Student: What is the target, and where does the nanobody sit?

Tutor: It is an archaeal YbaK/aminoacyl-tRNA synthetase-associated domain-containing protein. The site spans strands, loops and neighbouring helices, mixing hydrophobic and charged side chains. All structures and binding changes here are computed, not measured.

Student: The target sequence is: MGLEEVIESLGGEMINVGKPVKTVAQAVKATGVSPRQIIKSLVLISEKGPILAIVDGESKVSLEKIKQHFGEVRLATPEEVKEITGFEVGGVPPVGINIKTIVDPKVLENEFVIGGGGRIDKLCKLSPKKIVEYQKAEIIEIRE

The starting nanobody is: EVQLVESGGGLVQAGGSLRLSCVASGITVRTNALAWYRQPPGNERDWVATIFLSYIFYADSVKGRFTVSRDNAKNTLYLQMNSLEPEDTATYYCWDFNSNIWGQGTLVTVSS

Modelled complex:
């Protein structure tokens, strides 16, 4: 359904920044939270299908670790992100995308996280436990 | 609830052709990442092919001989198998990546 409605149903909040927020640093500046509370929602293409990979803002995703679970894998291009998710790169939310979802355990160390809000000028605030529950995500160590 | 039901297996001579079907419910073949796997007798399941949206991937062992397609109106995934070899003998399974749900499989036997 609508992304904002999903976020609110999970006890979360949509944050309208009013200007582009494409990087972890920009999200930190806009919200004042720690970089570890920012999450990145990355779209990957694997031999088995598309994957939504969620890591904290301090970490880099390890394609090698993901390969061990899902075979050959690469980052989706911006065009592929739009086709697969309906969202633009930089705005991909951690919920509301019906594809295989994996979450790094470091994300769950936070009481709340800040992720993409569906547009490059929006963020969402959510409990990471609610993200895992809603997406039926697997918790897999995928950070470098 | 996701359900996948394969059919179309049987006995075929080497060099022959066969088309397998996988009827899906609880998901849509139009957008979901779906795959074919096969399990040769006494062996592990091997990946055969994946399809999602406009993307199609094949295992090297079947490239040029097998073709994946789908019929969105019937919510059905197909595997067209040509130039069959005895090594293609296996139980073939349909699989939904997102839900990790498997079909019950359909047996293909390729005689020499």
């Amino acid at each position: 359904m609508g992304l904002e409605e999903v976020i609110e149903s999970l006890g979360g909040e949509m944050i309208n920044v009013g200007k582009p927020v494409k990087t972890v640093a920009q999200a930190v500046k806009a919200t004042g939270v720690s970089p570890r509370q920012i999450i990145k929602s990355l779209v990957l293409i694997s031999e088995k299908g598309p994957i939504l990979a969620i890591v904290d803002g301090e970490s880099k995703v390890s394609l090698e670790k993901i390969k061990q679970h899902f075979g050959e894998v690469r980052l989706a291009t911006p065009e592929e992100v739009k086709e697969i998710t309906g969202f633009e790169v930089g705005g991909v939310p951690p919920v509301g995308i019906n594809i295989k979802t994996i979450v790094d355990p470091k994300v769950l160390e936070n009481e709340f996280v800040i992720g993409g809000g569906g547009r490059i000028d929006k963020l969402c605030k959510l409990s990471p436990k609610k993200i895992v529950e809603y997406q039926k995500a697997e918790i897999i160590e995928i950070r470098e | 609830e996701v359900q996948l039901v394969e059919s179309g297996g049987g006995l075929v001579q080497a060099g022959g052709s066969l088309r397998l079907s996988c009827v899906a419910s609880g998901i849509t073949v139009r957008t979901n990442a779906l795959a074919w796997y096969r399990q040769p007798p006494g062996n592990e399941r091997d990946w055969v092919a994946t399809i999602f949206l406009s993307y199609i991937f094949y295992a090297d062992s079947v490239k040029g001989r097998f073709t994946v397609s789908r019929d969105n109106a019937k919510n059905t995934l197909y595997l067209q198998m040509n130039s069959l070899e005895p090594e293609d003998t296996a139980t073939y399974y349909c699989w939904d990546f997102n839900s990790n749900i498997w079909g019950q499989g359909t047996l293909v036997t390729v005689s020499s």

Numbering runs sequentially along each chain, without an antibody scheme. In the opening round, what is the predicted consequence of F97L?

Tutor: Decline, and a steep one. The binder's Phe97, in CDR3, lies against target Lys48, Gly49, Ile51, Phe70 and Lys100. Leucine leaves no reliable binding arrangement, perhaps because it cannot cover that surface as a ring does.

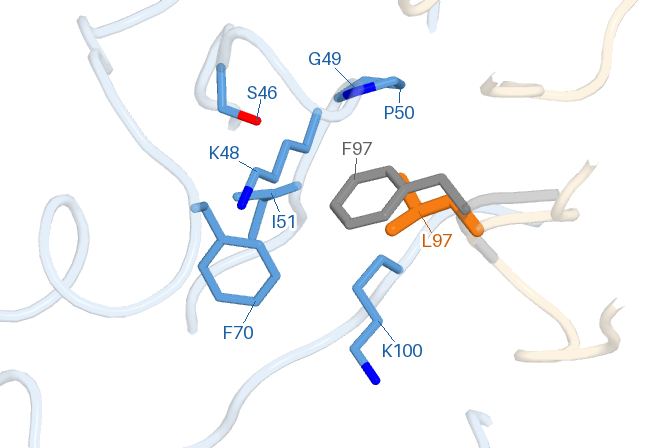
F97L near target Ile51, Phe70 and Lys100, with the old side chain gray, the new one orange and target residues blue. In every panel, a dashed line is a polar contact in that particular model; the text goes by what most predictions agree on, which may be fewer bonds.

Student: Is L53R expected to keep, gain or lose binding?

Tutor: Likely to gain. This CDR2 position touches target Glu83 and Ile84 before and after, and the binder's Tyr55 now reaches target Ile45. A positive charge may suit the acidic helix. This becomes the parent, the design that further mutations build on.

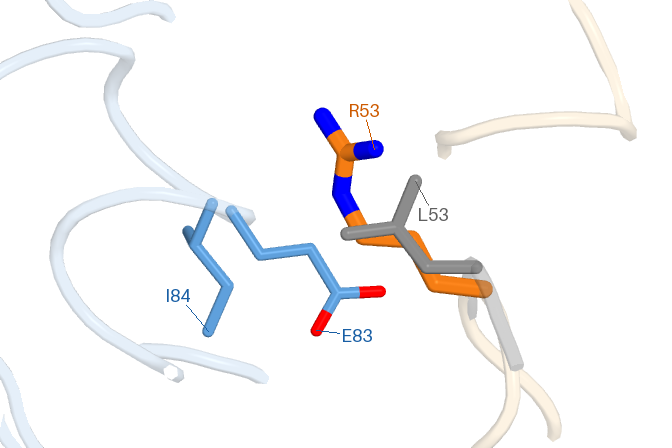
L53R beside target Glu83 and Ile84.

Student: Does Y55F hold on as well as that parent?

Tutor: Yes, about as well in the prediction. This CDR2 ring loses its hydrogen bond to target Glu80 but still rests on Ile45 and Glu80, and adds Ile84. The binder's Ser54 gains a hydrogen bond to target Glu83, possibly compensating. The parent stays.

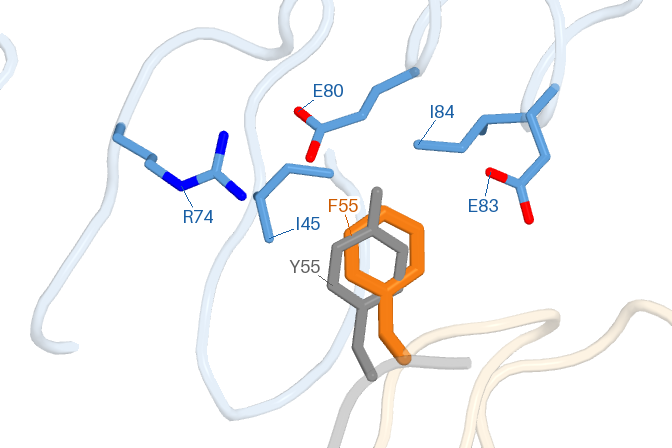
Y55F among target Ile45, Glu80, Glu83 and Ile84.

Student: A verdict on Y55T?

Tutor: Decline. The predicted loss is large. Threonine has a hydroxyl too, but makes no lasting contact, so it is probably too short to reach target Ile45 and Glu80.

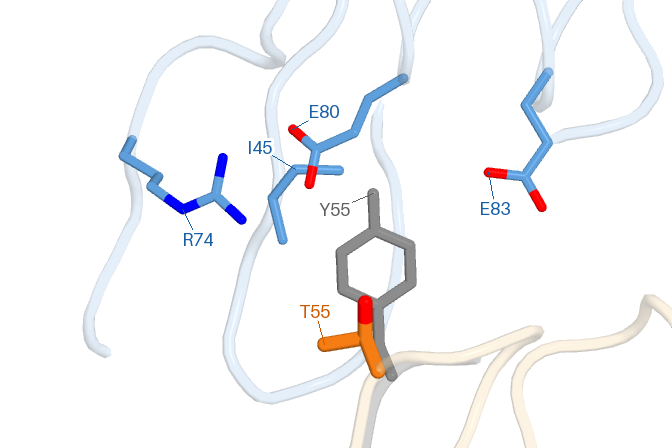
Y55T with target Ile45 and Glu80.

Student: Should F52V keep, gain or lose binding?

Tutor: It is likely to lose a great deal. Phe52, in CDR2, covers target Ile45, Gly49 and Pro50, and valine yields no trustworthy complex. Glycine leaves room for a broad ring, which a small branched side chain presumably cannot replace.

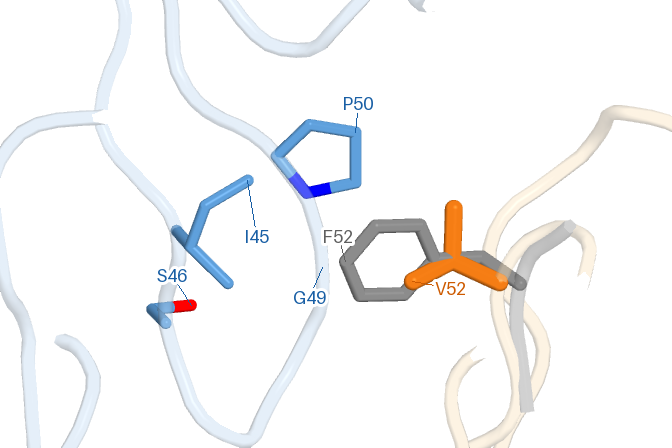
F52V laid onto the earlier design's pose, near target Ile45, Gly49 and Pro50.

Student: Does binding hold up with T50I, R53S and Y55D together?

Tutor: No, it is predicted to be far weaker, with no dependable placement. Isoleucine cannot make the side-chain hydrogen bond from CDR2's Thr50 to the backbone of target Glu47. Serine shortens position 53, and aspartate brings negative charge toward target Glu80. Any of these could contribute.

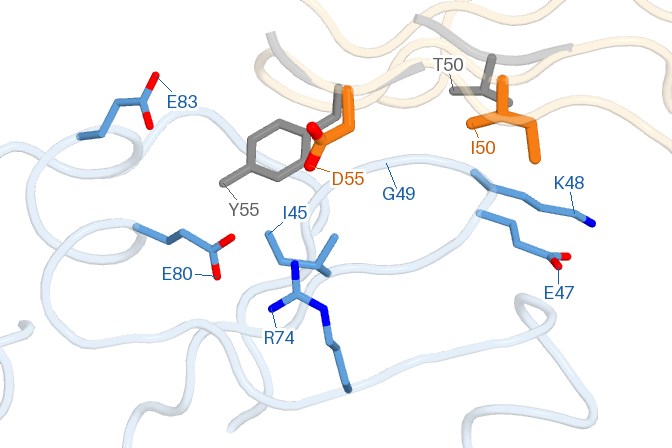
T50I and Y55D laid onto the earlier design's pose, near target Glu47, Lys48 and Glu80.

Student: How would you sum up N32K?

Tutor: A predicted improvement. Asn32, in CDR1, has no persistent contact, while the longer lysine just grazes target Asn98. So slight a touch hardly explains the gain. Lys32 joins Arg53 in the parent.

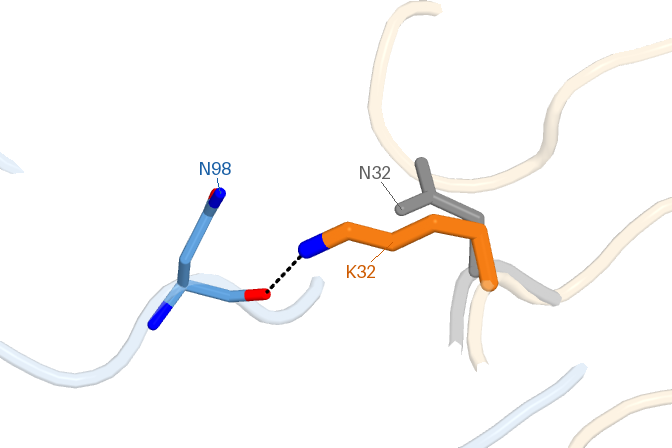
N32K near target Asn98.

Student: What is expected of K32S, A33M and N98Q combined?

Tutor: Likely a heavy loss, and the binder's position becomes uncertain. In the parent, Lys32 brushes target Asn98, and neighbouring Ala33 skims target Lys48, Gly49 and Pro50. The binder's own Asn98, in CDR3, hydrogen-bonds to target Asn98 and the Lys100 backbone. Methionine might crowd the interface, but no mutation is isolated.

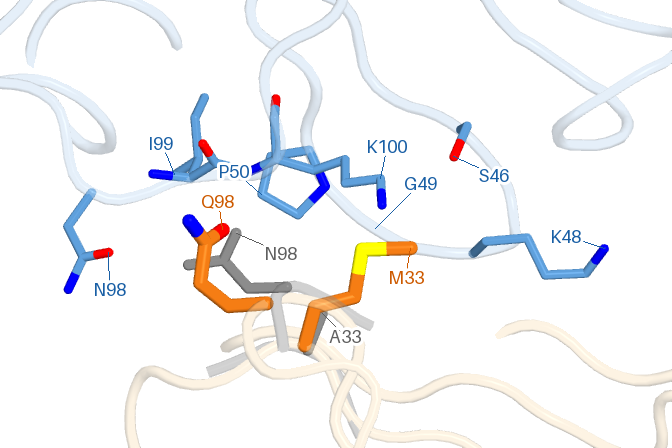
N98Q and A33M laid onto the earlier design's pose, near target Gly49, Pro50, Asn98 and Lys100.

Student: Does S54K grip as well as the parent?

Tutor: Yes, its predicted binding is about equal. Ser54, in CDR2, has no steady contact in this parent. Lysine only brushes target Glu83, despite their opposite charges, and the binder's Tyr55 slips off target Ile45. It is not kept.

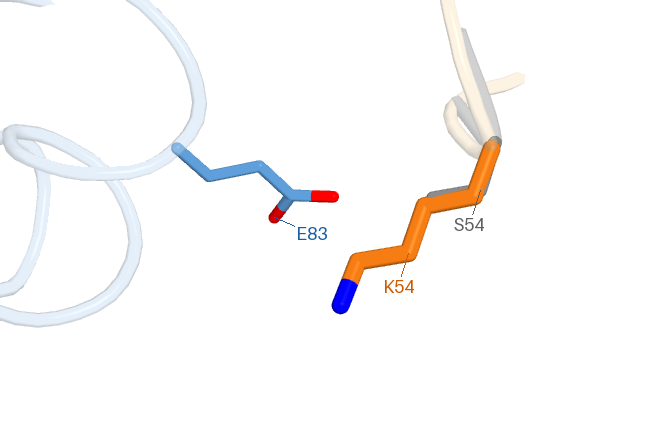
S54K near target Glu83.

Student: Your verdict on K32R, F52S and R53S together?

Tutor: A severe predicted decline, with no credible docking. Position 32 stays positive, but the serines remove the ring over target Ile45, Gly49 and Pro50 and the long side chain against Ile84. F52V makes the missing ring a plausible cause, though the effects cannot be separated.

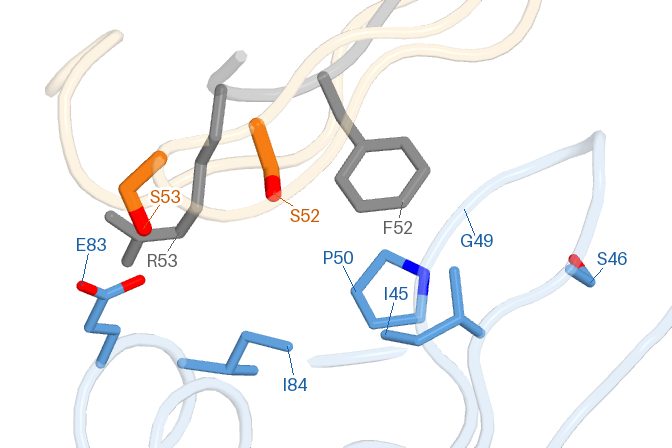
F52S and R53S with target Ile45, Gly49, Pro50 and Ile84.

Student: With Lys32 now in the parent, should Y55F keep, gain or lose binding?

Tutor: It is likely to lose. The ring still meets target Ile45 and Glu80 and again gives up the hydrogen bond. This time neither the Ile84 contact nor the bond from binder Ser54 appears, which may explain the difference.

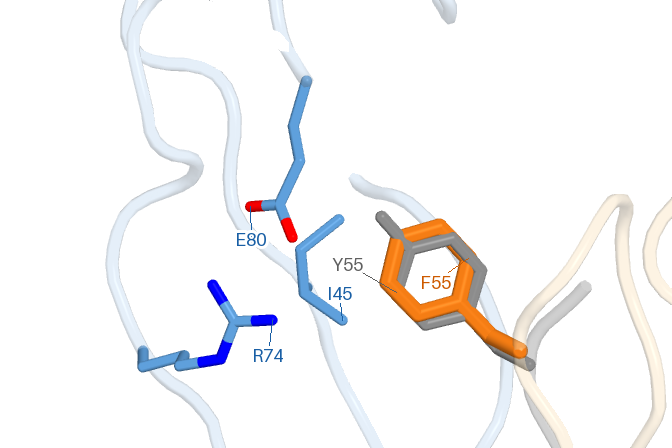
Y55F beside target Ile45 and Glu80.

Student: Does W95Y hold on as well as before?

Tutor: No, far less well in the model. Trp95, in CDR3, only lightly touches target Lys48, yet tyrosine leaves no convincing complex. That contact explains little; tryptophan may help support the binder's own loops.

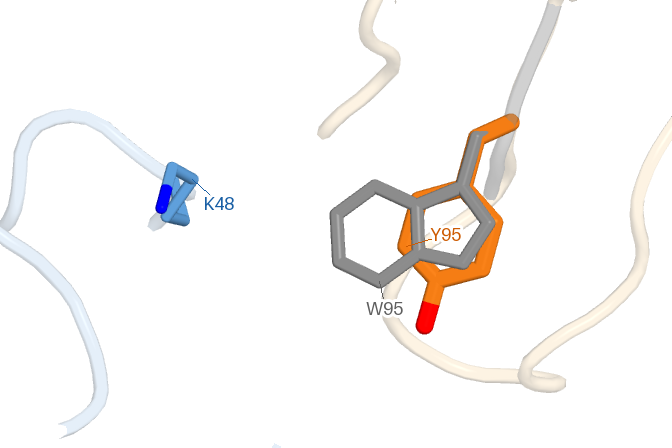
W95Y laid onto the earlier design's pose, near target Lys48.

Student: What of S54K, Y55F and N98Q together?

Tutor: Improvement, as predicted binding goes. Lys54 grazes target Glu83, and Phe55 rests on Ile45 and Glu80 without a hydrogen bond. Gln98 drops the bond to the target's Lys100 backbone, but still bonds to target Asn98 and now packs against it as well as Ile99. The binder's Lys32 also gains a bond to that asparagine.

Neither S54K nor Y55F helps alone, but N98Q is never tried alone, so the credit belongs to the combination. All three enter the parent.

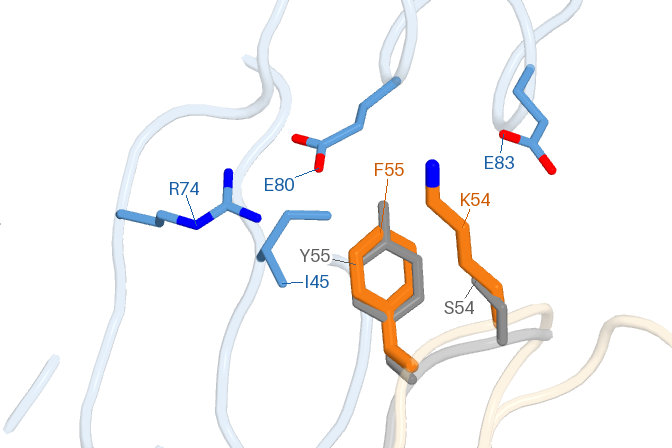
Y55F and S54K near target Ile45, Glu80 and Glu83.

Student: Is F52Q expected to keep, gain or lose binding?

Tutor: Likely to lose badly, with no well-defined complex. Glutamine is longer than valine but polar and flexible. Together, the two suggest that target Ile45, Gly49 and Pro50 prefer a broad, nonpolar face.

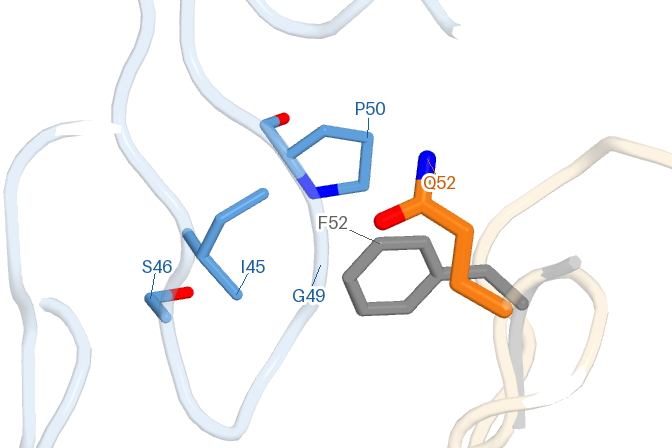
F52Q laid onto the earlier design's pose, near target Ile45, Gly49 and Pro50.

Student: Does F57L preserve the hold?

Tutor: No, the computed hold is much weaker. Phe57, in CDR2, spans target Ile45, Ser46 and Glu47, while leucine retains only Glu47. Although binder Lys54 settles against target Glu83, framework Trp47 loses target Glu47 and Lys48, and binder Thr50 stops packing against Glu47. The ring may brace this whole patch.

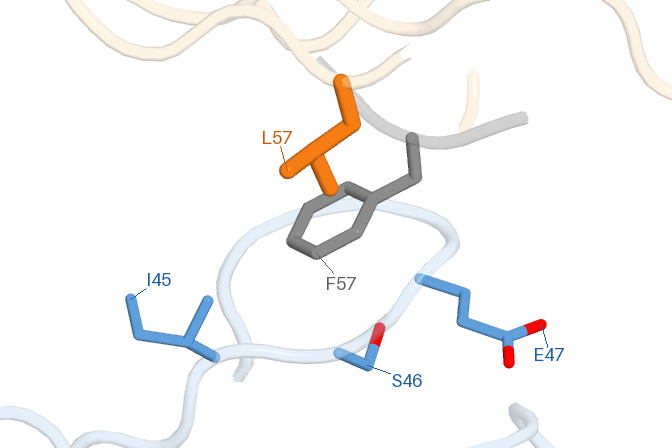
F57L beside target Ile45, Ser46 and Glu47.

Student: And a word for Q98K?

Tutor: Decline, predicted to be large. Lysine still bonds to target Asn98 and touches Ile99, but no longer packs against the asparagine. Binder Lys32 loses its bond there, while Trp47 and Phe55 lose target Lys48 and Ile45, respectively. Positive charge near binder Lys32 and target Lys100 may be unwelcome.

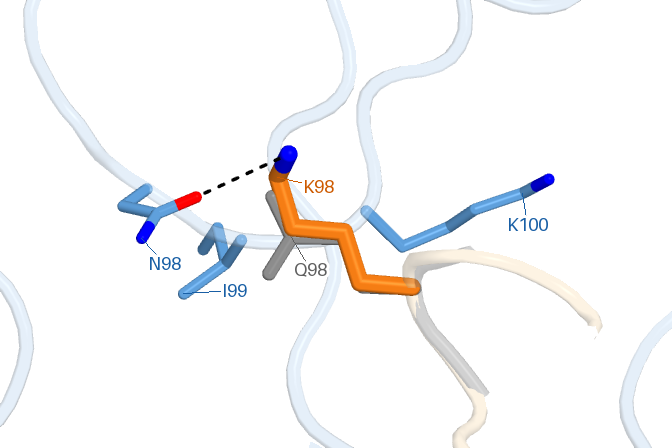
Q98K near target Asn98, Ile99 and Lys100.

Student: Which design comes out best overall?

Tutor: The one carrying N32K, L53R, S54K, Y55F and N98Q. Its interface is confidently modelled, and its predicted binding is far better than the starting design's.

Its sequence is: EVQLVESGGGLVQAGGSLRLSCVASGITVRTKALAWYRQPPGNERDWVATIFRKFIFYADSVKGRFTVSRDNAKNTLYLQMNSLEPEDTATYYCWDFQSNIWGQGTLVTVSS

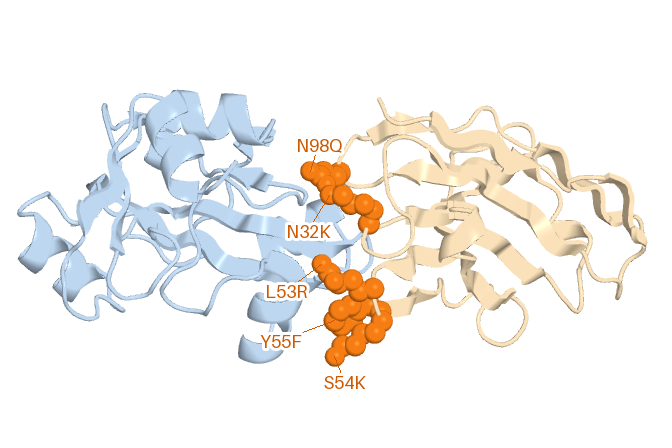
The final complex, with the target pale blue, the binder pale orange and side chains that differ from the start as orange spheres.

Student: So what does this target want from a binder?

Tutor: The predictions favor large aromatics around the target stretch from Ile45 to Ile51: binder Phe52 over Gly49 and Pro50, Phe57 along Ile45 to Glu47, Trp95 by Lys48, and Phe97 reaching Ile51 and Phe70. Position 55 needs a ring against target Ile45 and Glu80, with tyrosine or phenylalanine preferred depending on the other mutations. Binder Trp47 and Thr50 contact target Glu47 and Lys48, though neither is tested alone.

At the edges, they favor long polar side chains: Arg53 beside the target's acidic helix, and Lys32 and Gln98 hydrogen-bonding to target Asn98. Lys54 belongs to the best combination but shows no benefit alone. Avoid shrinking the aromatics, even to other hydrophobic residues, making position 52 polar, or placing lysine at binder position 98.